The target is 50S ribosomal protein L22 from Candidatus Berkelbacteria.

Target sequence: MKTINITKRYAKIAPRKIRIVGYEIKYLTIEKAQRKLFLIKKYGARILEKMLSNGINILNEKNLEKNDFVISAIRADQGPALKRHIPRSRGRTSPLKKFQSHITIELSKK

Starting nanobody, numbered sequentially: QVQLAESGGGLVQAGGSLRLSCAASGRTISGFILGWFRQAPGKERDFVAGILPSGRDKYYADSVKGRFTITRDNYKNTLYLQMDSLKPEDTAVYYCKGSLLIPRRERVLDVWGQGTLVTVSS

Backbone model:
Amino acid sequence: MKTINITKRYAKIAPRKIRIVGYEIKYLTIEKAQRKLFLIKKYGARILEKMLSNGINILNEKNLEKNDFVISAIRADQGPALKRHIPRSRGRTSPLKKFQSHITIELSKK
Amino acid sequence: QVQLAESGGGLVQAGGSLRLSCAASGRTISGFILGWFRQAPGKERDFVAGILPSGRDKYYADSVKGRFTITRDNYKNTLYLQMDSLKPEDTAVYYCKGSLLIPRRERVLDVWGQGTLVTVSS
């Protein structure tokens, strides 16, 4: 059984937002997932599509046929939060946390 | 800020060929995921073909695989669909779509063209 992992660390998106999109493409072939991600109007869909494109490049480098693989898992783990301040009133700022994700796409041979 | 305009549609006999163009203005298509969709009368809009920013990774609906070829020319700011071996069931309004990731704004820029009619007579 051959498994290929694609990882993106420090993605600027909350894990829940990736997981919602990930559920839509789990167990699909790469081509079906690309079609579906293109239609999904969510930021997470574009991140996952770029990660899948990287995965296709890895398969090609290993002389593996992309049509032999399915998406067996998508994991999104919470990374460090980015702490920021946004302007509110004259001379003041408010704290803001921006969550990050470590995302893994697992491709497994059918 | 980006507009897409399709051209090249028309009437063609079954077995014939047509080439659709989708010209972009206002912004370069470099970095965009691009694709073609079609909508037959009384049906939902269906995926036809997609192409990634490099132009090397392409994907097609099963119904058009082997007959249609998607390409892009970033210098001419234009997306193409070469349609060969056309069948009456290919009759539809064809739309181009572009999608760009804007990480700084955490947004996706999606844009659709207005469509071009392709009619394939038997």

Every structure and effect described here was computed, and none has been confirmed by experiment.

## Step 1: S99L

The model said that S99L greatly weakened the interface. In the nanobody's CDR3, S99 had rested against target F38 and hydrogen-bonded to target R46. Leucine is larger and cannot make that bond, which may have been the trouble, but the variant could not be placed reliably.

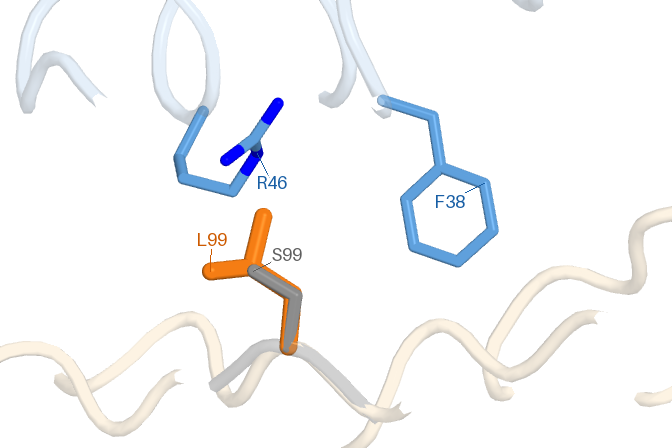
S99L laid onto the earlier pose, with the old side chain gray, the new one orange and target F38 and R46 blue. Here and below, any dashes link polar atoms that lie close in one sampled model; the description keeps to bonds found in a majority of the models.

## Step 2: D57G

Our model suggested that D57G hindered recognition of the target. The CDR2 aspartate had hydrogen-bonded to target Q34. Glycine removes that side chain and frees the backbone, and either could have mattered, since no trustworthy pose emerged.

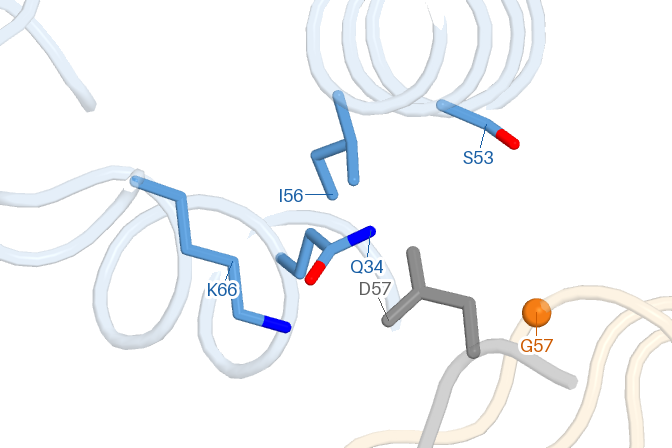
D57G with target Q34, S53, I56 and K66.

## Step 3: Y59F

The modeled complex suggested that Y59F tightened binding, and it became the baseline. The CDR2 tyrosine had lain against target Q34 and R35 and hydrogen-bonded to E49. Phenylalanine gave up that bond but extended its packing to target E31 and F38. Nanobody F47 also reached F38, and the backbone of nanobody K58 bonded to target K66. Losing the hydroxyl probably let the ring settle better against this helix.

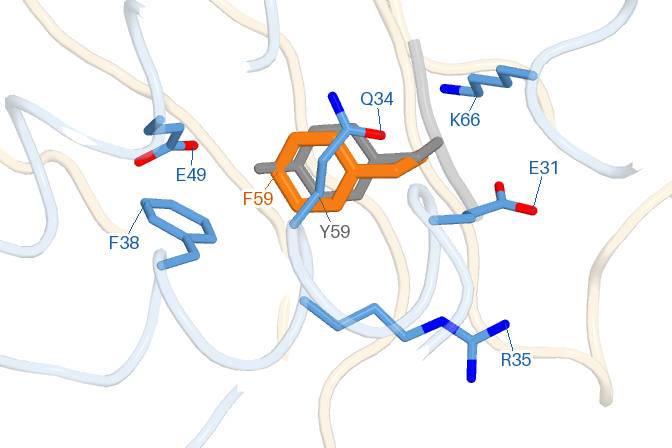
Y59F with target E31, Q34, R35, F38, E49 and K66.

## Step 4: G50R

Against the target, the G50R form was predicted to perform far worse than the baseline. This CDR2 glycine had only grazed target F38. The variant's placement was uncertain, but I suspect there was no room for a long, charged side chain beside that ring.

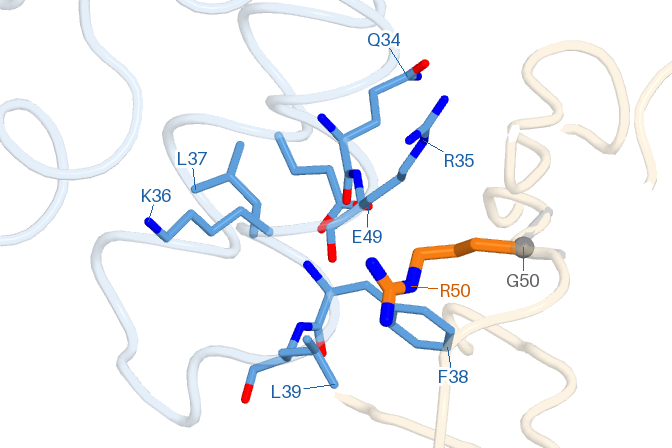
G50R laid onto the earlier pose, with target Q34, R35, F38, L39 and E49.

## Step 5: D57P

In this model, D57P appeared to leave the nanobody much worse at binding. In the baseline, D57 held target Q34 by a hydrogen bond and K66 by a salt bridge. Proline offers neither and may also have strained the loop, though the model gave no dependable complex to inspect.

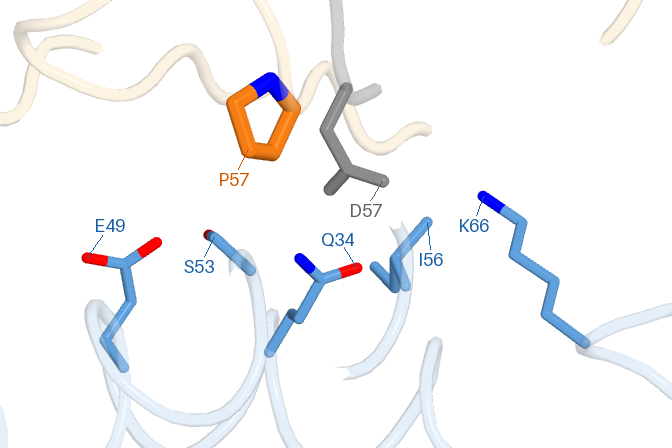
D57P with target Q34, E49, S53, I56 and K66.

## Step 6: D57H

Relative to the baseline, D57H lowered predicted affinity. Histidine leaned on target I56 in place of the bonds to Q34 and K66. Nanobody K58 lost its backbone bond to K66, and nanobody F59 came off target E31, which now lay near the like charge of nanobody D62. With all three replacements losing ground, the carboxylate seemed to be what this site needed.

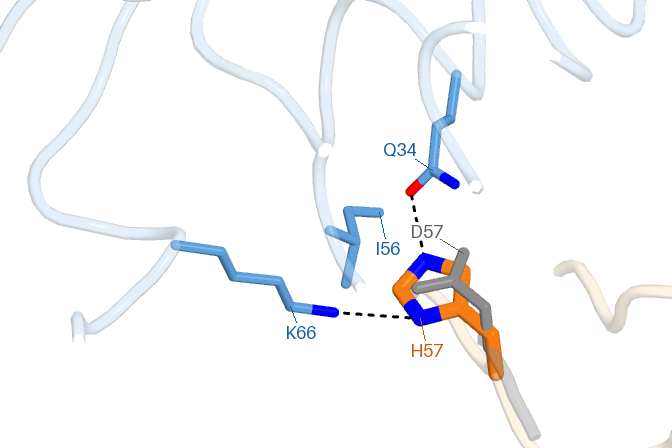
D57H with target Q34, I56 and K66.

## Step 7: D110G

The model said that D110G weakened the interface. The CDR3 aspartate had touched target K41, whereas glycine made no lasting contact. Nanobody S99 recovered its bond to target R46, but nanobody K97 and K58 lost theirs to target F38 and K66. The aspartate may therefore have helped hold the wider arrangement in place.

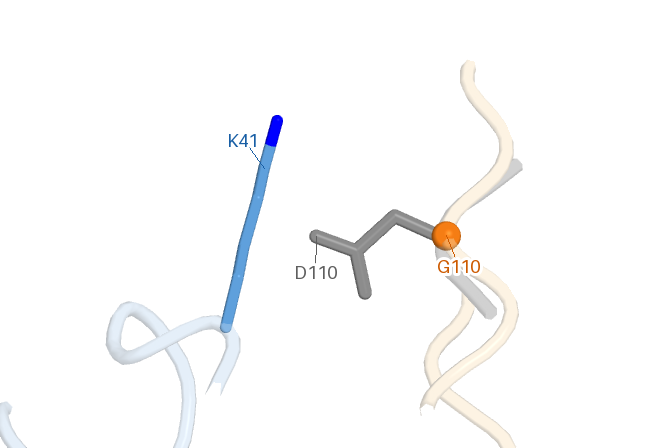
D110G with target K41.

## Step 8: I33A

Our model suggested that I33A severely hindered recognition. From CDR1, I33 had packed against target F38 and R46. Alanine would presumably leave a gap there, although the variant's position on the target remained unresolved.

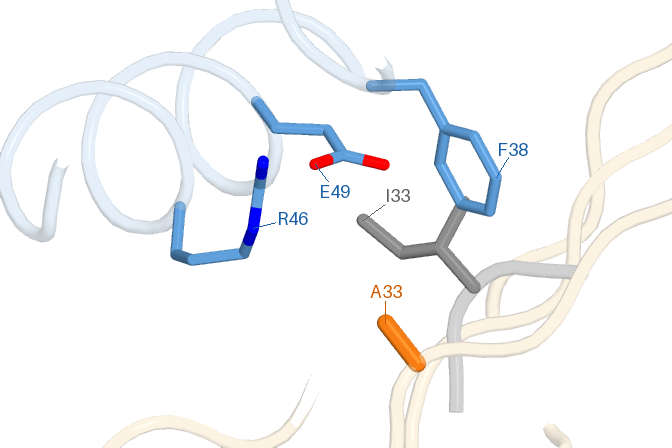
I33A with target F38, R46 and E49.

## Step 9: V108T

The modeled complex suggested that V108T made little difference to binding, so valine stayed. This CDR3 residue had sat against target K41 and K42, and threonine lay against R46 instead. The two side chains are similar in shape, and a hydroxyl was apparently acceptable among these basic neighbors.

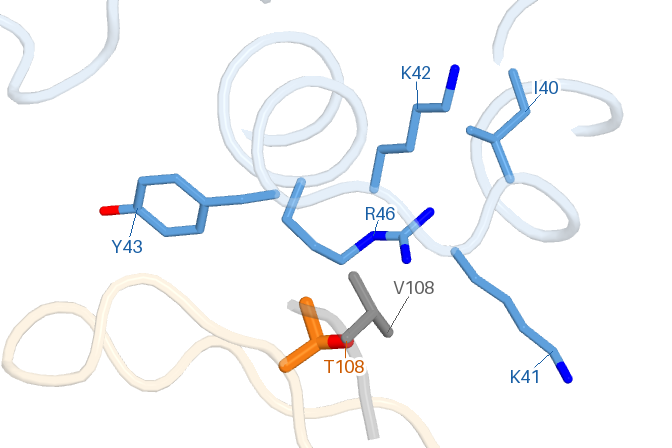
V108T with target I40, K41, K42, Y43 and R46.

## Step 10: I33Y

The I33Y form was predicted to fare far worse than the baseline. As with alanine, no convincing pose was found. Since both a smaller and a larger residue did badly, the space against target F38 and R46 probably suited something close to isoleucine in size and shape.

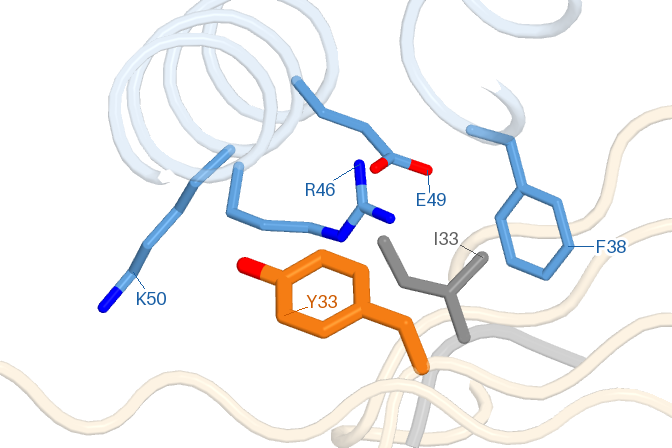
I33Y with target F38, R46, E49 and K50.

## Step 11: K97V

In this model, K97V appeared to leave the nanobody a much poorer binder. At the base of CDR3, lysine had both packed against target F38 and hydrogen-bonded to its backbone. Valine has neither the reach nor the amino group, a likely explanation that the uncertain pose could not confirm.

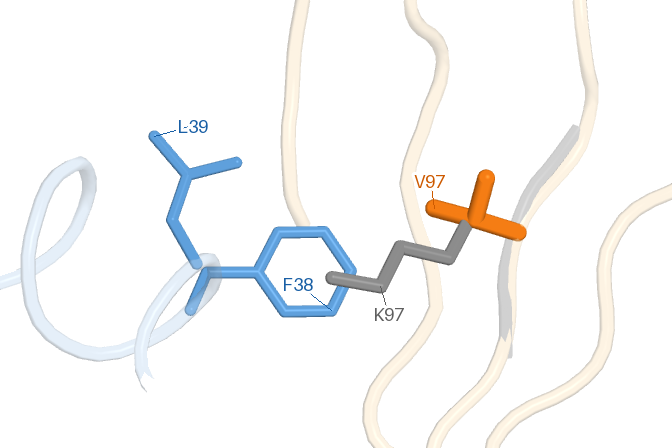
K97V laid onto the earlier pose, with target F38 and L39.

## Step 12: E106R

E106R raised predicted affinity and joined Y59F in the baseline. The CDR3 glutamate had formed a salt bridge with target K17 and touched Y43. Arginine kept Y43, packed along target K12 and K98, and hydrogen-bonded to the backbones of target K12 and F99. Nanobody S99 also regained its bond to target R46. Arginine's reach and its hydrogen bonds evidently outweighed the lost salt bridge and the nearby positive charge of K98.

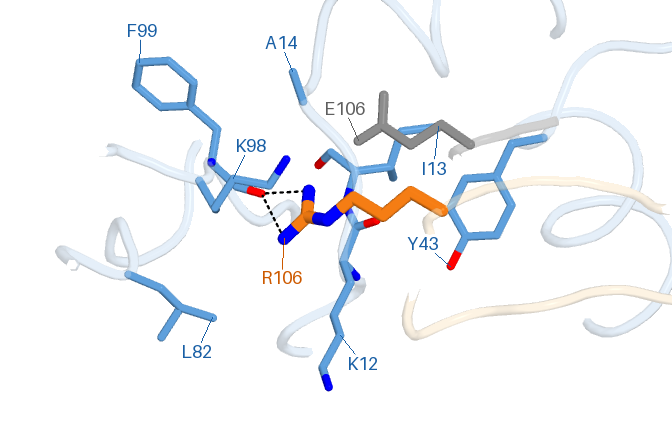
E106R with target K12, Y43, K98 and F99.

## Step 13: R106I

The model said that R106I weakened the interface. Isoleucine retained only the contact with target Y43, losing those with K12, K98 and F99. That supported the idea that arginine's advantage came from reaching the target's loop backbones, which a short hydrocarbon cannot bond to.

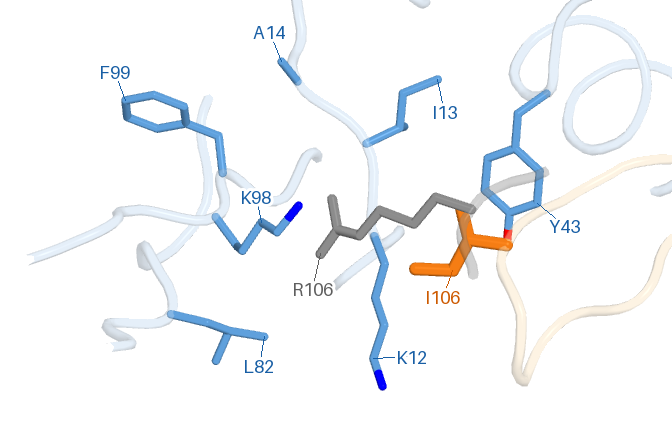
R106I with target K12, Y43, K98 and F99.

## Step 14: S99I

Our model suggested that S99I hindered recognition. Isoleucine packed against target F38 and R46 but forfeited serine's hydrogen bond to R46. Taken with the leucine result, this implied that hydrophobic bulk was a poor exchange for a small polar group here.

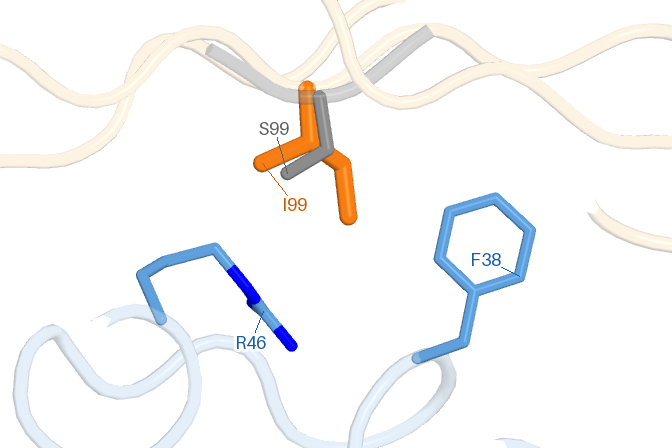
S99I with target F38 and R46.

## Step 15: R107I

The modeled complex suggested that R107I loosened binding. At this CDR3 position, arginine and isoleucine alike merely brushed target Y43, so the contacts did not explain the loss.

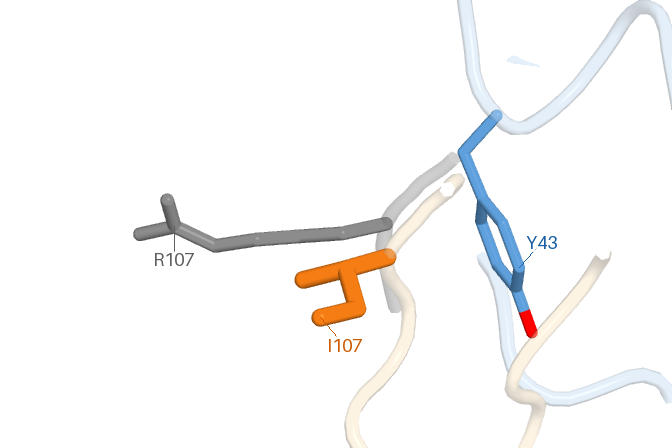
R107I with target Y43.

## Step 16: G35H

The G35H form was predicted to perform far worse than the baseline. Like nanobody G50, this CDR1 glycine had been just within reach of target F38. A histidine probably crowded the space that ring needed, though the variant could not be positioned with any certainty.

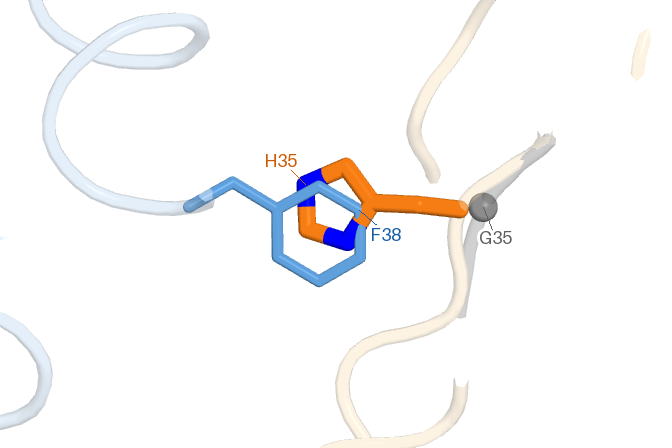
G35H laid onto the earlier pose, with target F38.

## Step 17: L52H

In this model, L52H appeared to leave the nanobody better at binding, and it was carried forward. The CDR2 leucine had simply rested on target S53. Histidine kept that contact, added a hydrogen bond to S53 and packed against target E49. A polar ring seemed the better match for this polar stretch of helix.

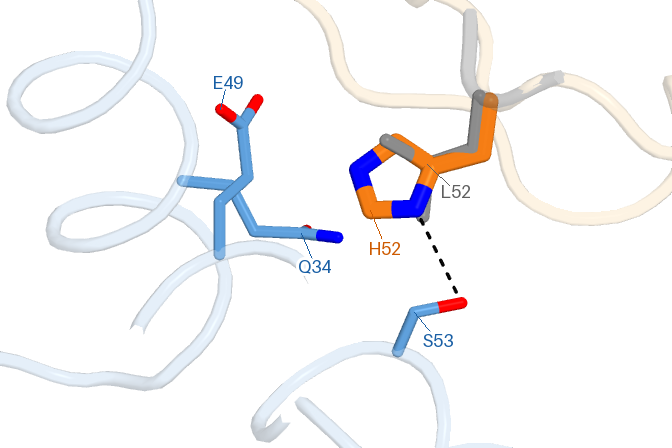
L52H with target Q34, E49 and S53.

## Step 18: R107S

R107S kept predicted affinity near the baseline and was not adopted. Serine, like arginine, hardly met target Y43. The positive charge thus seemed dispensable, and the earlier loss with isoleucine may have reflected its branching or hydrophobicity within the loop.

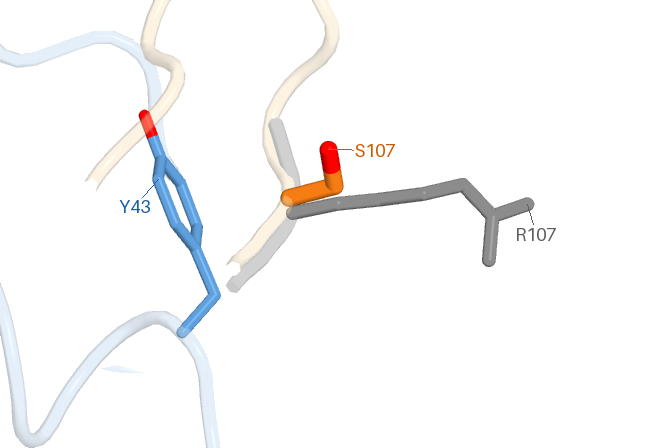
R107S with target Y43.

## Step 19: L100S

The model said that L100S left the interface about as strong as before, and leucine was retained. Neither side chain at this CDR3 position made persistent contact with the target. Nanobody D110 gained a salt bridge to target R46, while nanobody H52 lost its bond to target S53 and nanobody L101 parted from target I47. These shifts may have roughly canceled.

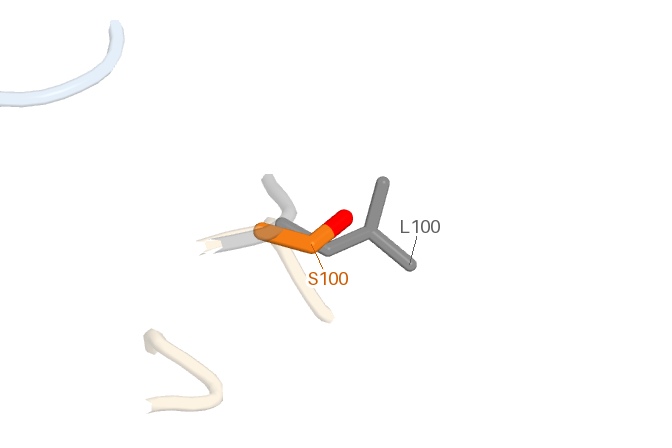
L100S, with no target residue close enough to be drawn.

## The resulting design

The best design carried L52H/Y59F/E106R. It was predicted to bind far better than the starting nanobody, with moderate confidence in the modeled interface.

Final sequence: QVQLAESGGGLVQAGGSLRLSCAASGRTISGFILGWFRQAPGKERDFVAGIHPSGRDKFYADSVKGRFTITRDNYKNTLYLQMDSLKPEDTAVYYCKGSLLIPRRRRVLDVWGQGTLVTVSS

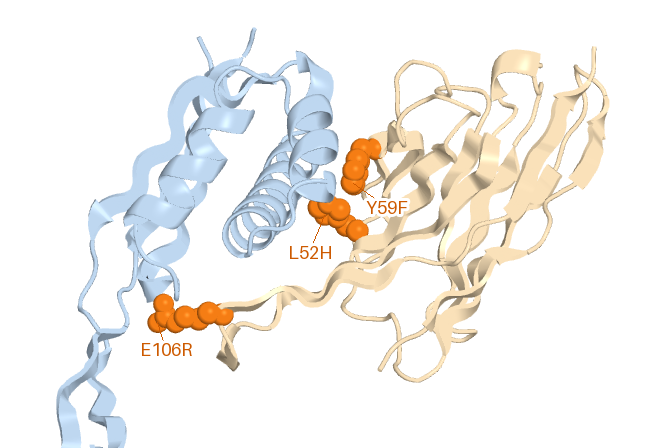
The final complex, with the target pale blue, the nanobody pale orange and the side chains that differ from the start shown as orange spheres.

## What this target wants

The predictions favored a close fit around target F38, which was surrounded by nanobody I33, F37, F47, F59 and K97. Among the residues tried, they preferred isoleucine at 33, phenylalanine at 59 and a lysine at 97 able to reach the target's backbone. Glycine at nanobody positions 35 and 50 seemed to leave the necessary room.

Around that core, the model favored specific polar partners on the nanobody: aspartate at 57 for target Q34 and K66, histidine at 52 for target S53, serine at 99 for target R46, and arginine at 106 for the backbones of target K12 and F99. Aspartate at 110 was also preferred to glycine. Nanobody D62 and K65 formed salt bridges with target R35 and E31, respectively, but were never varied. Positions 100 and 107 tolerated serine, and 108 tolerated threonine.

The changes to avoid, by these predictions, were bulk at nanobody positions 35 and 50, a much smaller or larger residue at 33, loss of the carboxylate at 57, and branched hydrophobic side chains at 97, 99, 106 or 107. Charge alone was a poor guide, since arginine was favored over glutamate at 106 even among the target's lysines.